# Substitutions in a minibinder against holo-[acyl-carrier-protein] synthase

Target, holo-[acyl-carrier-protein] synthase from the Terrabacteria group: MVTKFAHGIDIVEIDRVADVIARHGERFLNRVYTPDEIAHCRGRVPELAARFAAKEAVMKALGTGVRGVGWKDIEVLPNRRGKPLVFLYGRGAKRAEDIQLRGLEISMTHSRDFAMASVVGERAMTEIEDTPRRGENALRLIKEKGLR

Starting design, an 84-residue minibinder: SEEFQRQLRQIFQDDVDYVKRKARIVLDGEKDPEDQEFAGVDFSKFSAEEKKKVIKKVMEDSFKDMVEKLEKLAEKFRKMAEAQ

Modelled complex:
């Protein structure tokens, strides 16, 4: 068995989350966050945005399609020392079992304008998921347009 | 093993610390005279979208390097277990 890693990153603008909350209120909150997450964040938009980014990062790490894992199937809460922990439920837990995920290390942080999250966890490789699609190996063009 | 997990968490934490330092430079406008990659770059003149693009690239590149380190660590521990 070859050890592989589930991984994902995400970044979101804090003002984007603030705007959605301003327009949709508790309907947005109750759709995306668990009751315990809402209680923990206490309306603090940077904390809510960080968890939004964390849920996106976890979805990427799980490698599911557009209908794979719901927002509330992923819960991010700190332990007593403030270290963020990821809890998976429902389809999230099922997917984690399917790939033999051994937990997720997670980081959440924010700047003034952005919230960021990254996750990594040990998983099993499956032949189908790691086989390149036909044609995708024809060209790999990586162009960086970063400012230097 | 406990040692494997300890080393995995350290590699992950090093990547987290690296990205946080870069985010302070790119997103918050901090000056870091020891940073060679962004020496002389004035991020205050960048739009929010341009800053997001830069830091996203930093995160993606750093994450790839971290995953490669983790894969090498896993291979090292597998070989140690086989030598038993």
């Amino acid at each position: 068995m070859v050890t592989k890693f589930a991984h994902g990153i995400d970044i979101v603008e804090i003002d984007r989350v603030a705007d959605v909350i301003a327009r949709h209120g508790e309907r947005f909150l109750n759709r995306v966050y668990t009751p315990d997450e809402i209680a923990h964040c206490r309306g603090r938009v940077p904390e809510l945005a960080a968890r939004f980014a964390a849920k996106e990062a976890v979805m990427k790490a799980l490698g599911t399609g557009v209908r794979g894992v719901g927002w509330k199937d992923i819960e991010v809460l700190p332990n007593r020392r403030g270290k963020p922990l990821v809890f998976l439920y429902g389809r999230g837990a099922k997917r984690a079992e399917d790939i033999q995920l051994r937990g997720l290390e997670i980081s959440m942080t924010h700047s003034r304008d952005f919230a960021m999250a990254s996750v990594v966890g040990e998983r099993a490789m499956t032949e189908i998921e790691d086989t390149p699609r036909r044609g995708e190996n024809a060209l790999r063009l990586i162009k960086e347009k970063g400012l230097r | 093993s406990e040692e494997f997990q300890r080393q995995l968490r350290q590699i992950f934490q090093d990547d987290v610390d690296y990205v946080k330092r870069k985010a302070r430079i790119v997103l918050d406008g901090e000056k870091d005279p020891e940073d060679q990659e962004f020496a002389g770059v004035d991020f205050s003149k960048f739009s929010a979208e341009e800053k997001k693009k830069v830091i996203k690239k930093v995160m993606e590149d750093s994450f790839k390097d971290m995953v490669e380190k983790l894969e090498k660590l896993a291979e090292k521990f597998r070989k140690m277990a086989e030598a038993q």

The site lay mostly on the target's β-strands, where F5, I9, I11, F114, M116 and V120 formed a hydrophobic surface alongside polar H7, S107 and S118. Charged target residues included E13, D15, E105 and E122, with R112 and D113 in a loop. The binder laid two helices against this surface.

All structures and binding outcomes here were predicted by computation, and none came from an assay. Each trial modified the working design, the best sequence up to that point, and was compared with it.

## Trial 1: F63M

F63M seemed to enhance predicted affinity greatly. In binder helix 2, phenylalanine had rested against target H7, G8 and I9, and methionine kept H7 and I9. Its flexible side chain may have fitted the strand better than a rigid ring. Elsewhere, binder D28 gained contact with target S111, and binder E49 no longer sat near the like charge of target E13. F63M was carried forward.

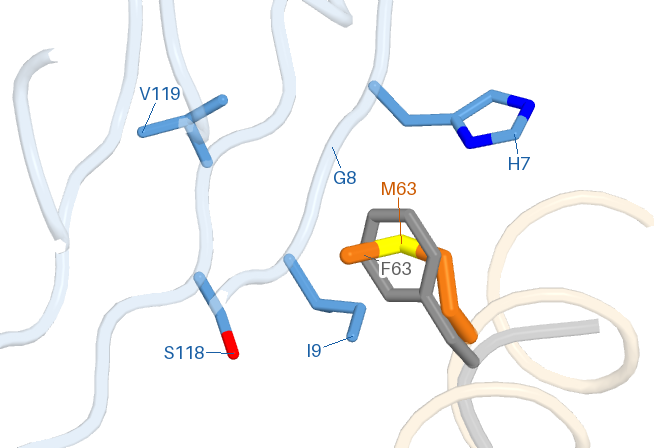
F63M with target H7, G8, I9, S118 and V119, showing the old side chain in gray, the new one in orange and target residues in blue. In every panel, a dashed line is a polar contact in that particular model; a bond that most other predictions lack is treated as absent in the text.

## Trial 2: V67T

The computed affinity with V67T trailed far behind that of the working design. Valine in helix 2 had leaned on target H7, whereas threonine only grazed H7 and F5, and binder L70 lost target V120. The two side chains are similar in size, so the likely cost was a hydroxyl in a largely nonpolar setting.

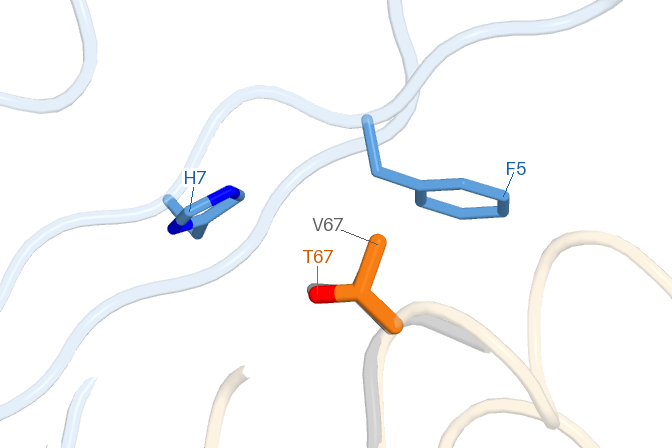
V67T beside target F5 and H7.

## Trial 3: F12L and V67L

With F12L and V67L, the modelled complex seemed much more loosely bound. The F12 ring in helix 1 had spanned target E105, I106, S107, S118 and V120, but leucine reached only E105 and V120. Binder L67 added target F5, while binder R9 lost its salt bridge to target E105. Reduced coverage at position 12 was a plausible cause, though neither substitution was tested alone.

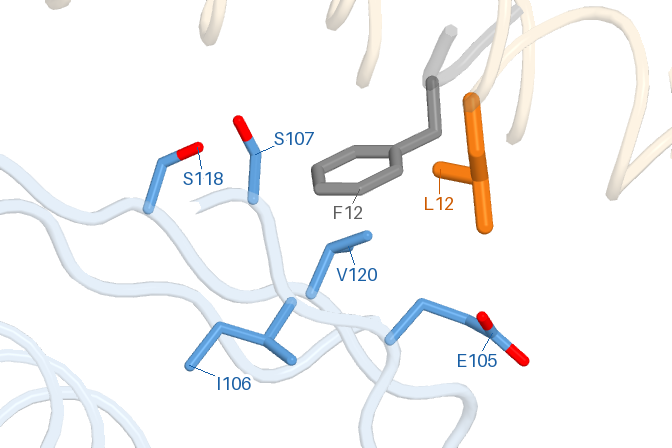
F12L with target E105, I106, S107, S118 and V120.

## Trial 4: D28E

According to the prediction, D28E made the binder worse at holding the target. Aspartate at the end of helix 1 had touched target S111 and made both a salt bridge to R112 and a hydrogen bond to its backbone. Glutamate kept only the S111 contact. With the charge unchanged, the extra methylene probably misplaced the carboxylate against this loop.

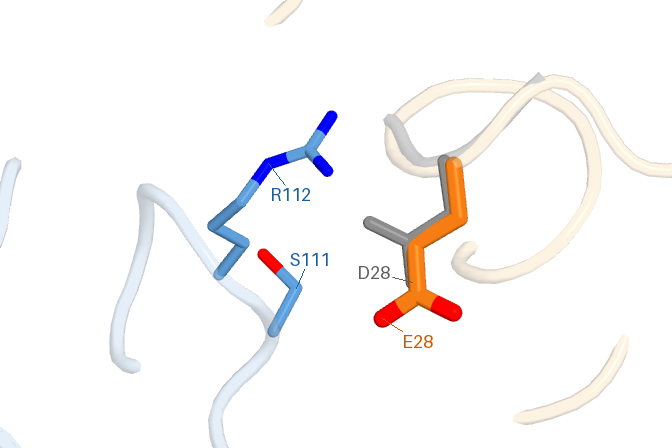
D28E beside target S111 and R112.

## Trial 5: F12M

The binder bearing F12M was predicted to underperform the working design by a wide margin. Like leucine, methionine retained target E105 and V120 but gave up I106, S107 and S118. Binder R9 again lost its salt bridge to target E105. In this background, a broad ring appeared to cover the strands in a way that aliphatic chains could not.

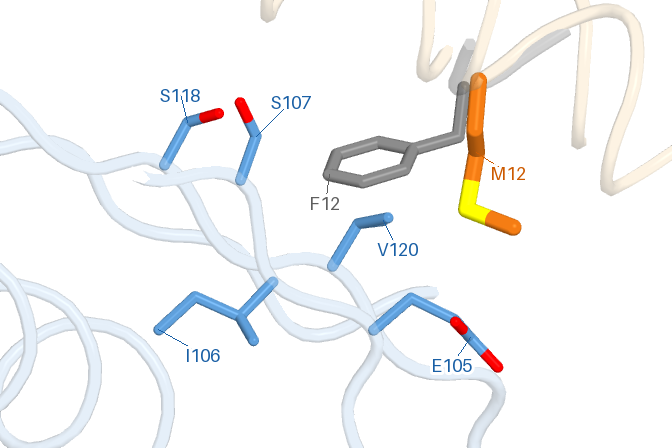
F12M with target E105, I106, S107, S118 and V120.

## Trial 6: D28E and K52Y

D28E and K52Y were assessed together, and predicted binding fell far below that of the working design. Binder E28 again lost the bonds to target R112, while tyrosine in helix 2 lay against target I11 and F114, as lysine had. The drop exceeded that for D28E alone, suggesting an added cost of tyrosine here that the contacts did not explain.

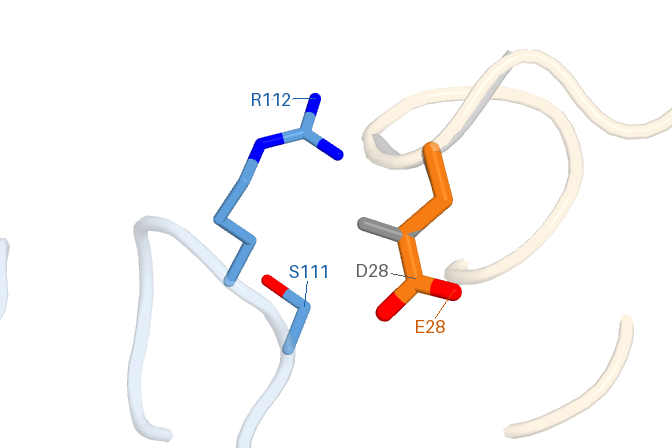
D28E with target S111 and R112.

## Trial 7: A48K

A48K appeared to raise computed affinity. Alanine in helix 2 had scarcely reached target E13 and F114. Lysine formed salt bridges with target E13, D15 and D113 and lay along D113 and F114. A long, positive side chain probably suited this acidic cluster beside an aromatic ring. A48K joined the working design.

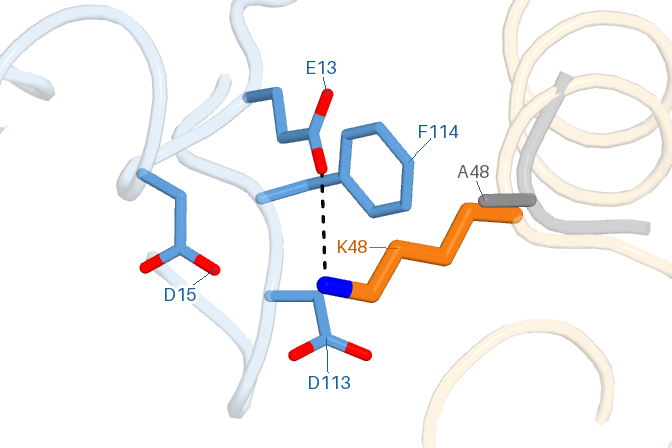
A48K among target E13, D15, D113 and F114.

## Trial 8: K48M and L70F

The affinity predicted for K48M with L70F fell far short of the working design's. Methionine preserved contact with target D113 and F114 but forfeited the salt bridges. Further along helix 2, phenylalanine met target F5 and V120, just as leucine had. The lost charge was the clearer explanation, although a penalty for the larger ring could not be excluded.

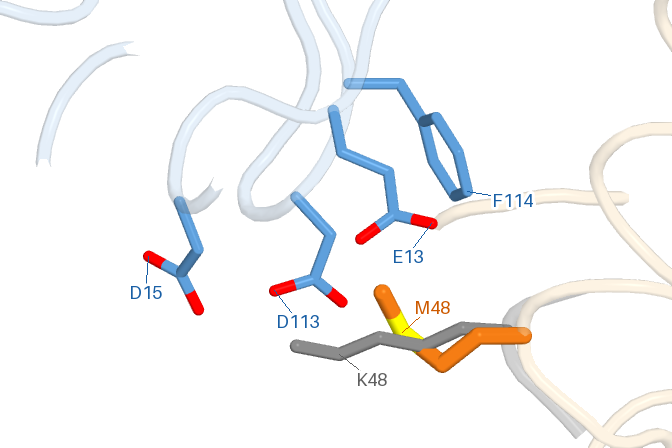
K48M among target E13, D15, D113 and F114.

## Trial 9: G29H

With G29H, the modelled complex seemed about as tightly bound. Neither residue made lasting contact with the target from this binder loop, which probably explained the tolerance. A salt bridge between binder E71 and target K4 disappeared without evident cost. The substitution was not kept.

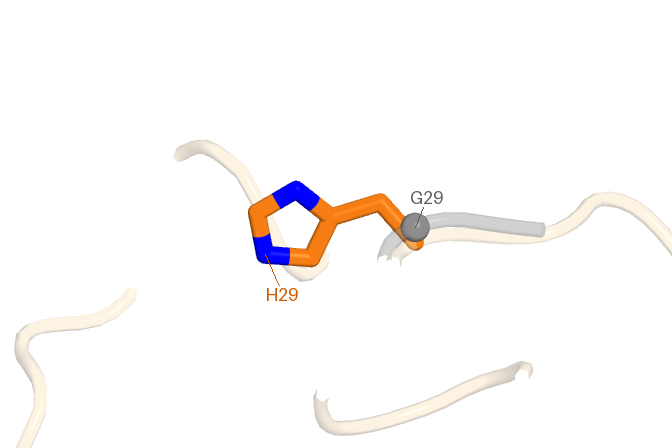
G29H, with no target residue near enough to be drawn.

## Trial 10: M59T

M59T was predicted to make the binder much worse at holding the target. Methionine in helix 2 had bridged target I9 and M116, but threonine reached only I9. Binder A23 and L27 also lost target M116, and binder K48 lost its salt bridge to target E13. The short, polar side chain probably left this hydrophobic patch underfilled.

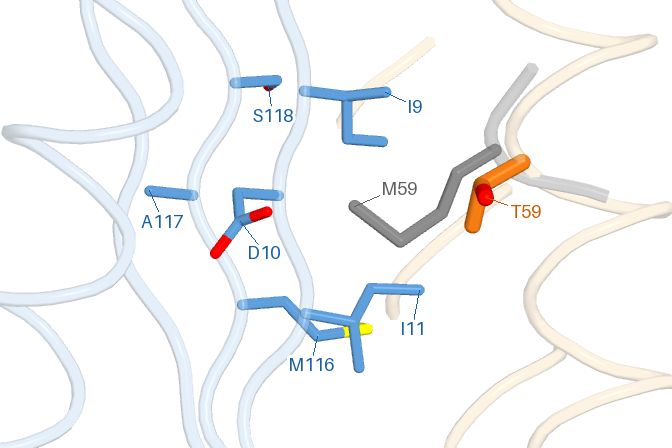
M59T with target I9, D10, I11, M116, A117 and S118.

## Trial 11: D15H and I55M

The binder bearing D15H and I55M outperformed the working design in predicted binding. In helix 1, binder D15 had lacked a stable target partner, whereas histidine hydrogen-bonded to target S118. In helix 2, methionine settled against target I11 and M116, which isoleucine had only brushed. The new hydrogen bond, the fuller hydrophobic contact or both could have helped. The pair was carried forward.

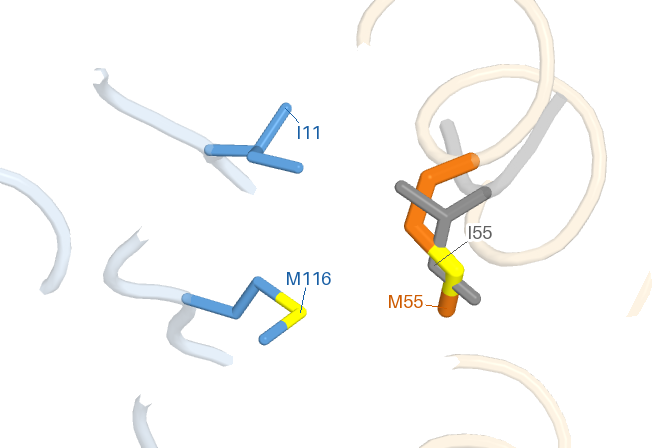
I55M beside target I11 and M116.

## Trial 12: V67Y

When V67Y was assessed, predicted binding resembled that of the working design. Tyrosine retained target H7 and added F5, but binder E71 lost target F5 and binder M63 lost target S118. The position apparently had room for a ring, with gains and losses perhaps cancelling. Valine was retained.

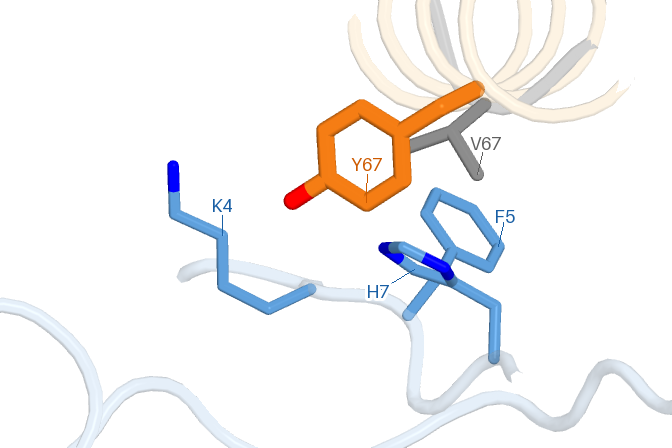
V67Y with target K4, F5 and H7.

## Trial 13: A74W

A74W seemed to leave predicted affinity intact. Late in helix 2, alanine and tryptophan both contacted target T3 and F5. The added bulk found no new partner, perhaps because it sat at the edge of the site, and was not adopted.

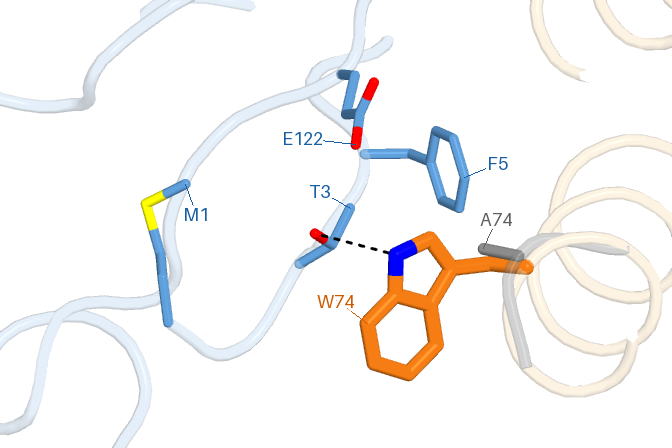
A74W with target M1, T3, F5 and E122.

## Trial 14: D28E and V54T

The computed affinity with D28E and V54T roughly equalled that of the working design. Glutamate kept target S111 but lost R112, and position 54 in helix 2 stayed clear of the target with either residue. The contacts did not show why losing R112 was tolerated here, unlike in trial 4. Neither substitution was kept.

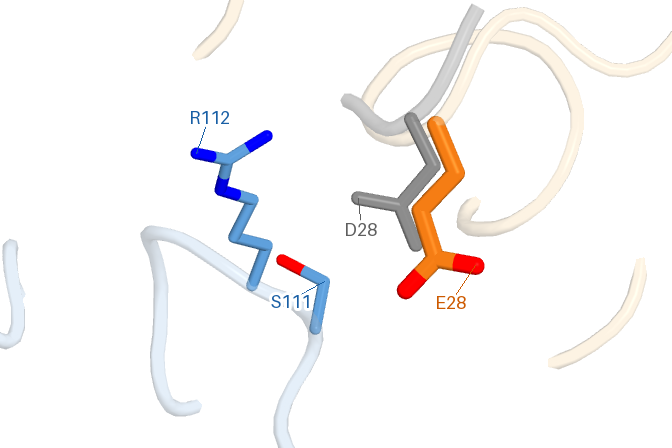
D28E next to target S111 and R112.

## Trial 15: V19I and D28E

With V19I and D28E, the predicted complex seemed about as tightly bound. In helix 1, isoleucine only skimmed target M116, as valine had. Glutamate this time preserved the hydrogen bond to the backbone of target R112, which may have softened the loss of the salt bridge. The working design was unchanged.

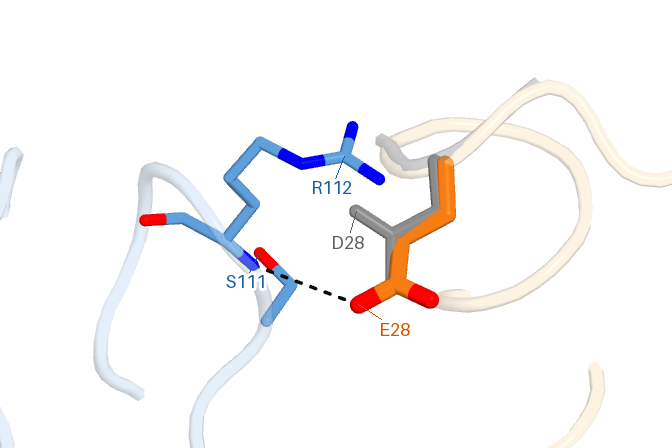
D28E alongside target S111 and R112.

## Trial 16: F4R and F12M

According to the prediction, F4R with F12M made the binder no better or worse at holding the target. Early in helix 1, arginine replaced phenylalanine's contacts with target F5 and E122 with a salt bridge to E122. Binder M12 again reached only target E105 and V120. The new charge pair, or substitutions adopted since trial 5, may have offset the missing ring at position 12. Neither change was carried forward.

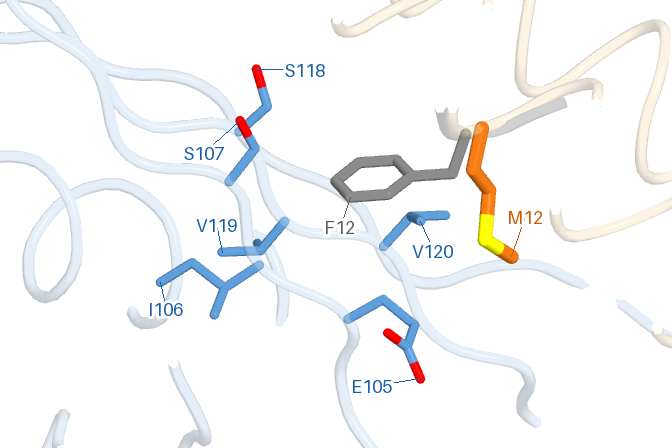
F12M with target E105, I106, S107, S118, V119 and V120.

## Trial 17: K52Y and E60I

The binder bearing K52Y and E60I was predicted to perform like the working design. Both helix 2 positions kept their partners, target I11 and F114 for position 52 and target I9 for position 60. Tyrosine was therefore tolerated in this combination, although the contacts did not explain the contrast with trial 6. The pair was set aside.

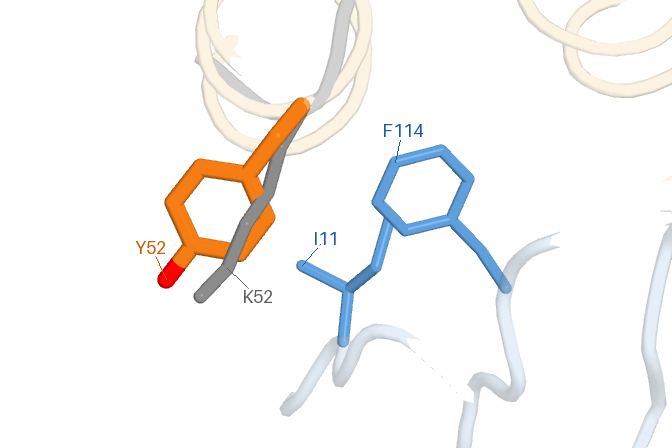
K52Y beside target I11 and F114.

## Trial 18: M59L

M59L was assessed, and computed binding stayed about level with the working design. Leucine held target I9 and M116 and added I11. Set against threonine, this suggested that the position needed hydrophobic reach rather than methionine specifically. M59 was retained.

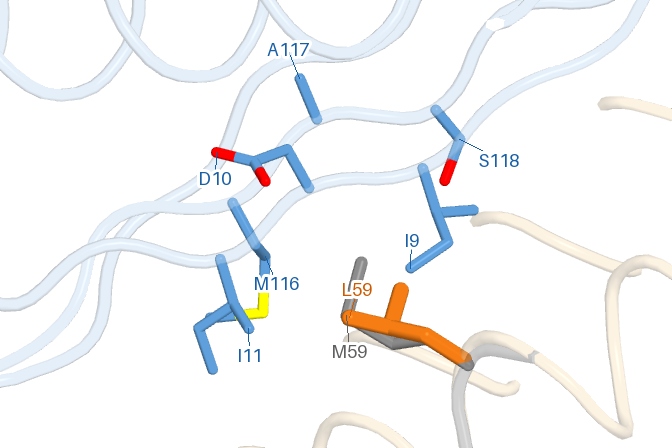
M59L with target I9, D10, I11, M116, A117 and S118.

## The final design and what the target favored

The best design carried D15H, A48K, I55M and F63M. It was predicted to bind far better than the start, and its interface was modelled with confidence.

Final sequence: SEEFQRQLRQIFQDHVDYVKRKARIVLDGEKDPEDQEFAGVDFSKFSKEEKKKVMKKVMEDSMKDMVEKLEKLAEKFRKMAEAQ

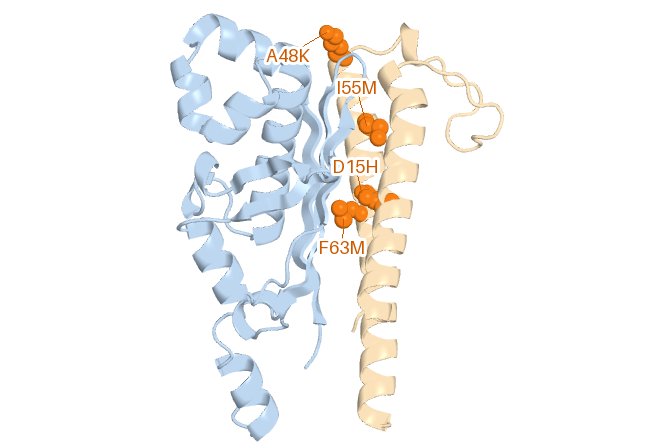
The whole final complex, with the target in pale blue, the binder in pale orange and side chains that differ from the start as orange spheres.

The predictions favored hydrophobic side chains long enough to cover the target's strands. These were methionine or leucine at binder position 59 over target I9 and M116, methionine rather than phenylalanine at 63 against target H7 and I9, and phenylalanine at 12 across target S107, S118 and V120. Binder M55, against target I11 and M116, and H15, bonded to target S118, were favored as a pair. Around this core, the predictions preferred lysine at 48 facing the target's acidic cluster, and aspartate at 28 engaged target R112 most fully.

They argued against threonine at binder positions 59 and 67 and, less directly, against removing the charge at 48. Replacing the ring at 12 or lengthening the acid at 28 was costly in some backgrounds and at best neutral in others. Extra bulk at 29, 67 or 74 brought no predicted gain.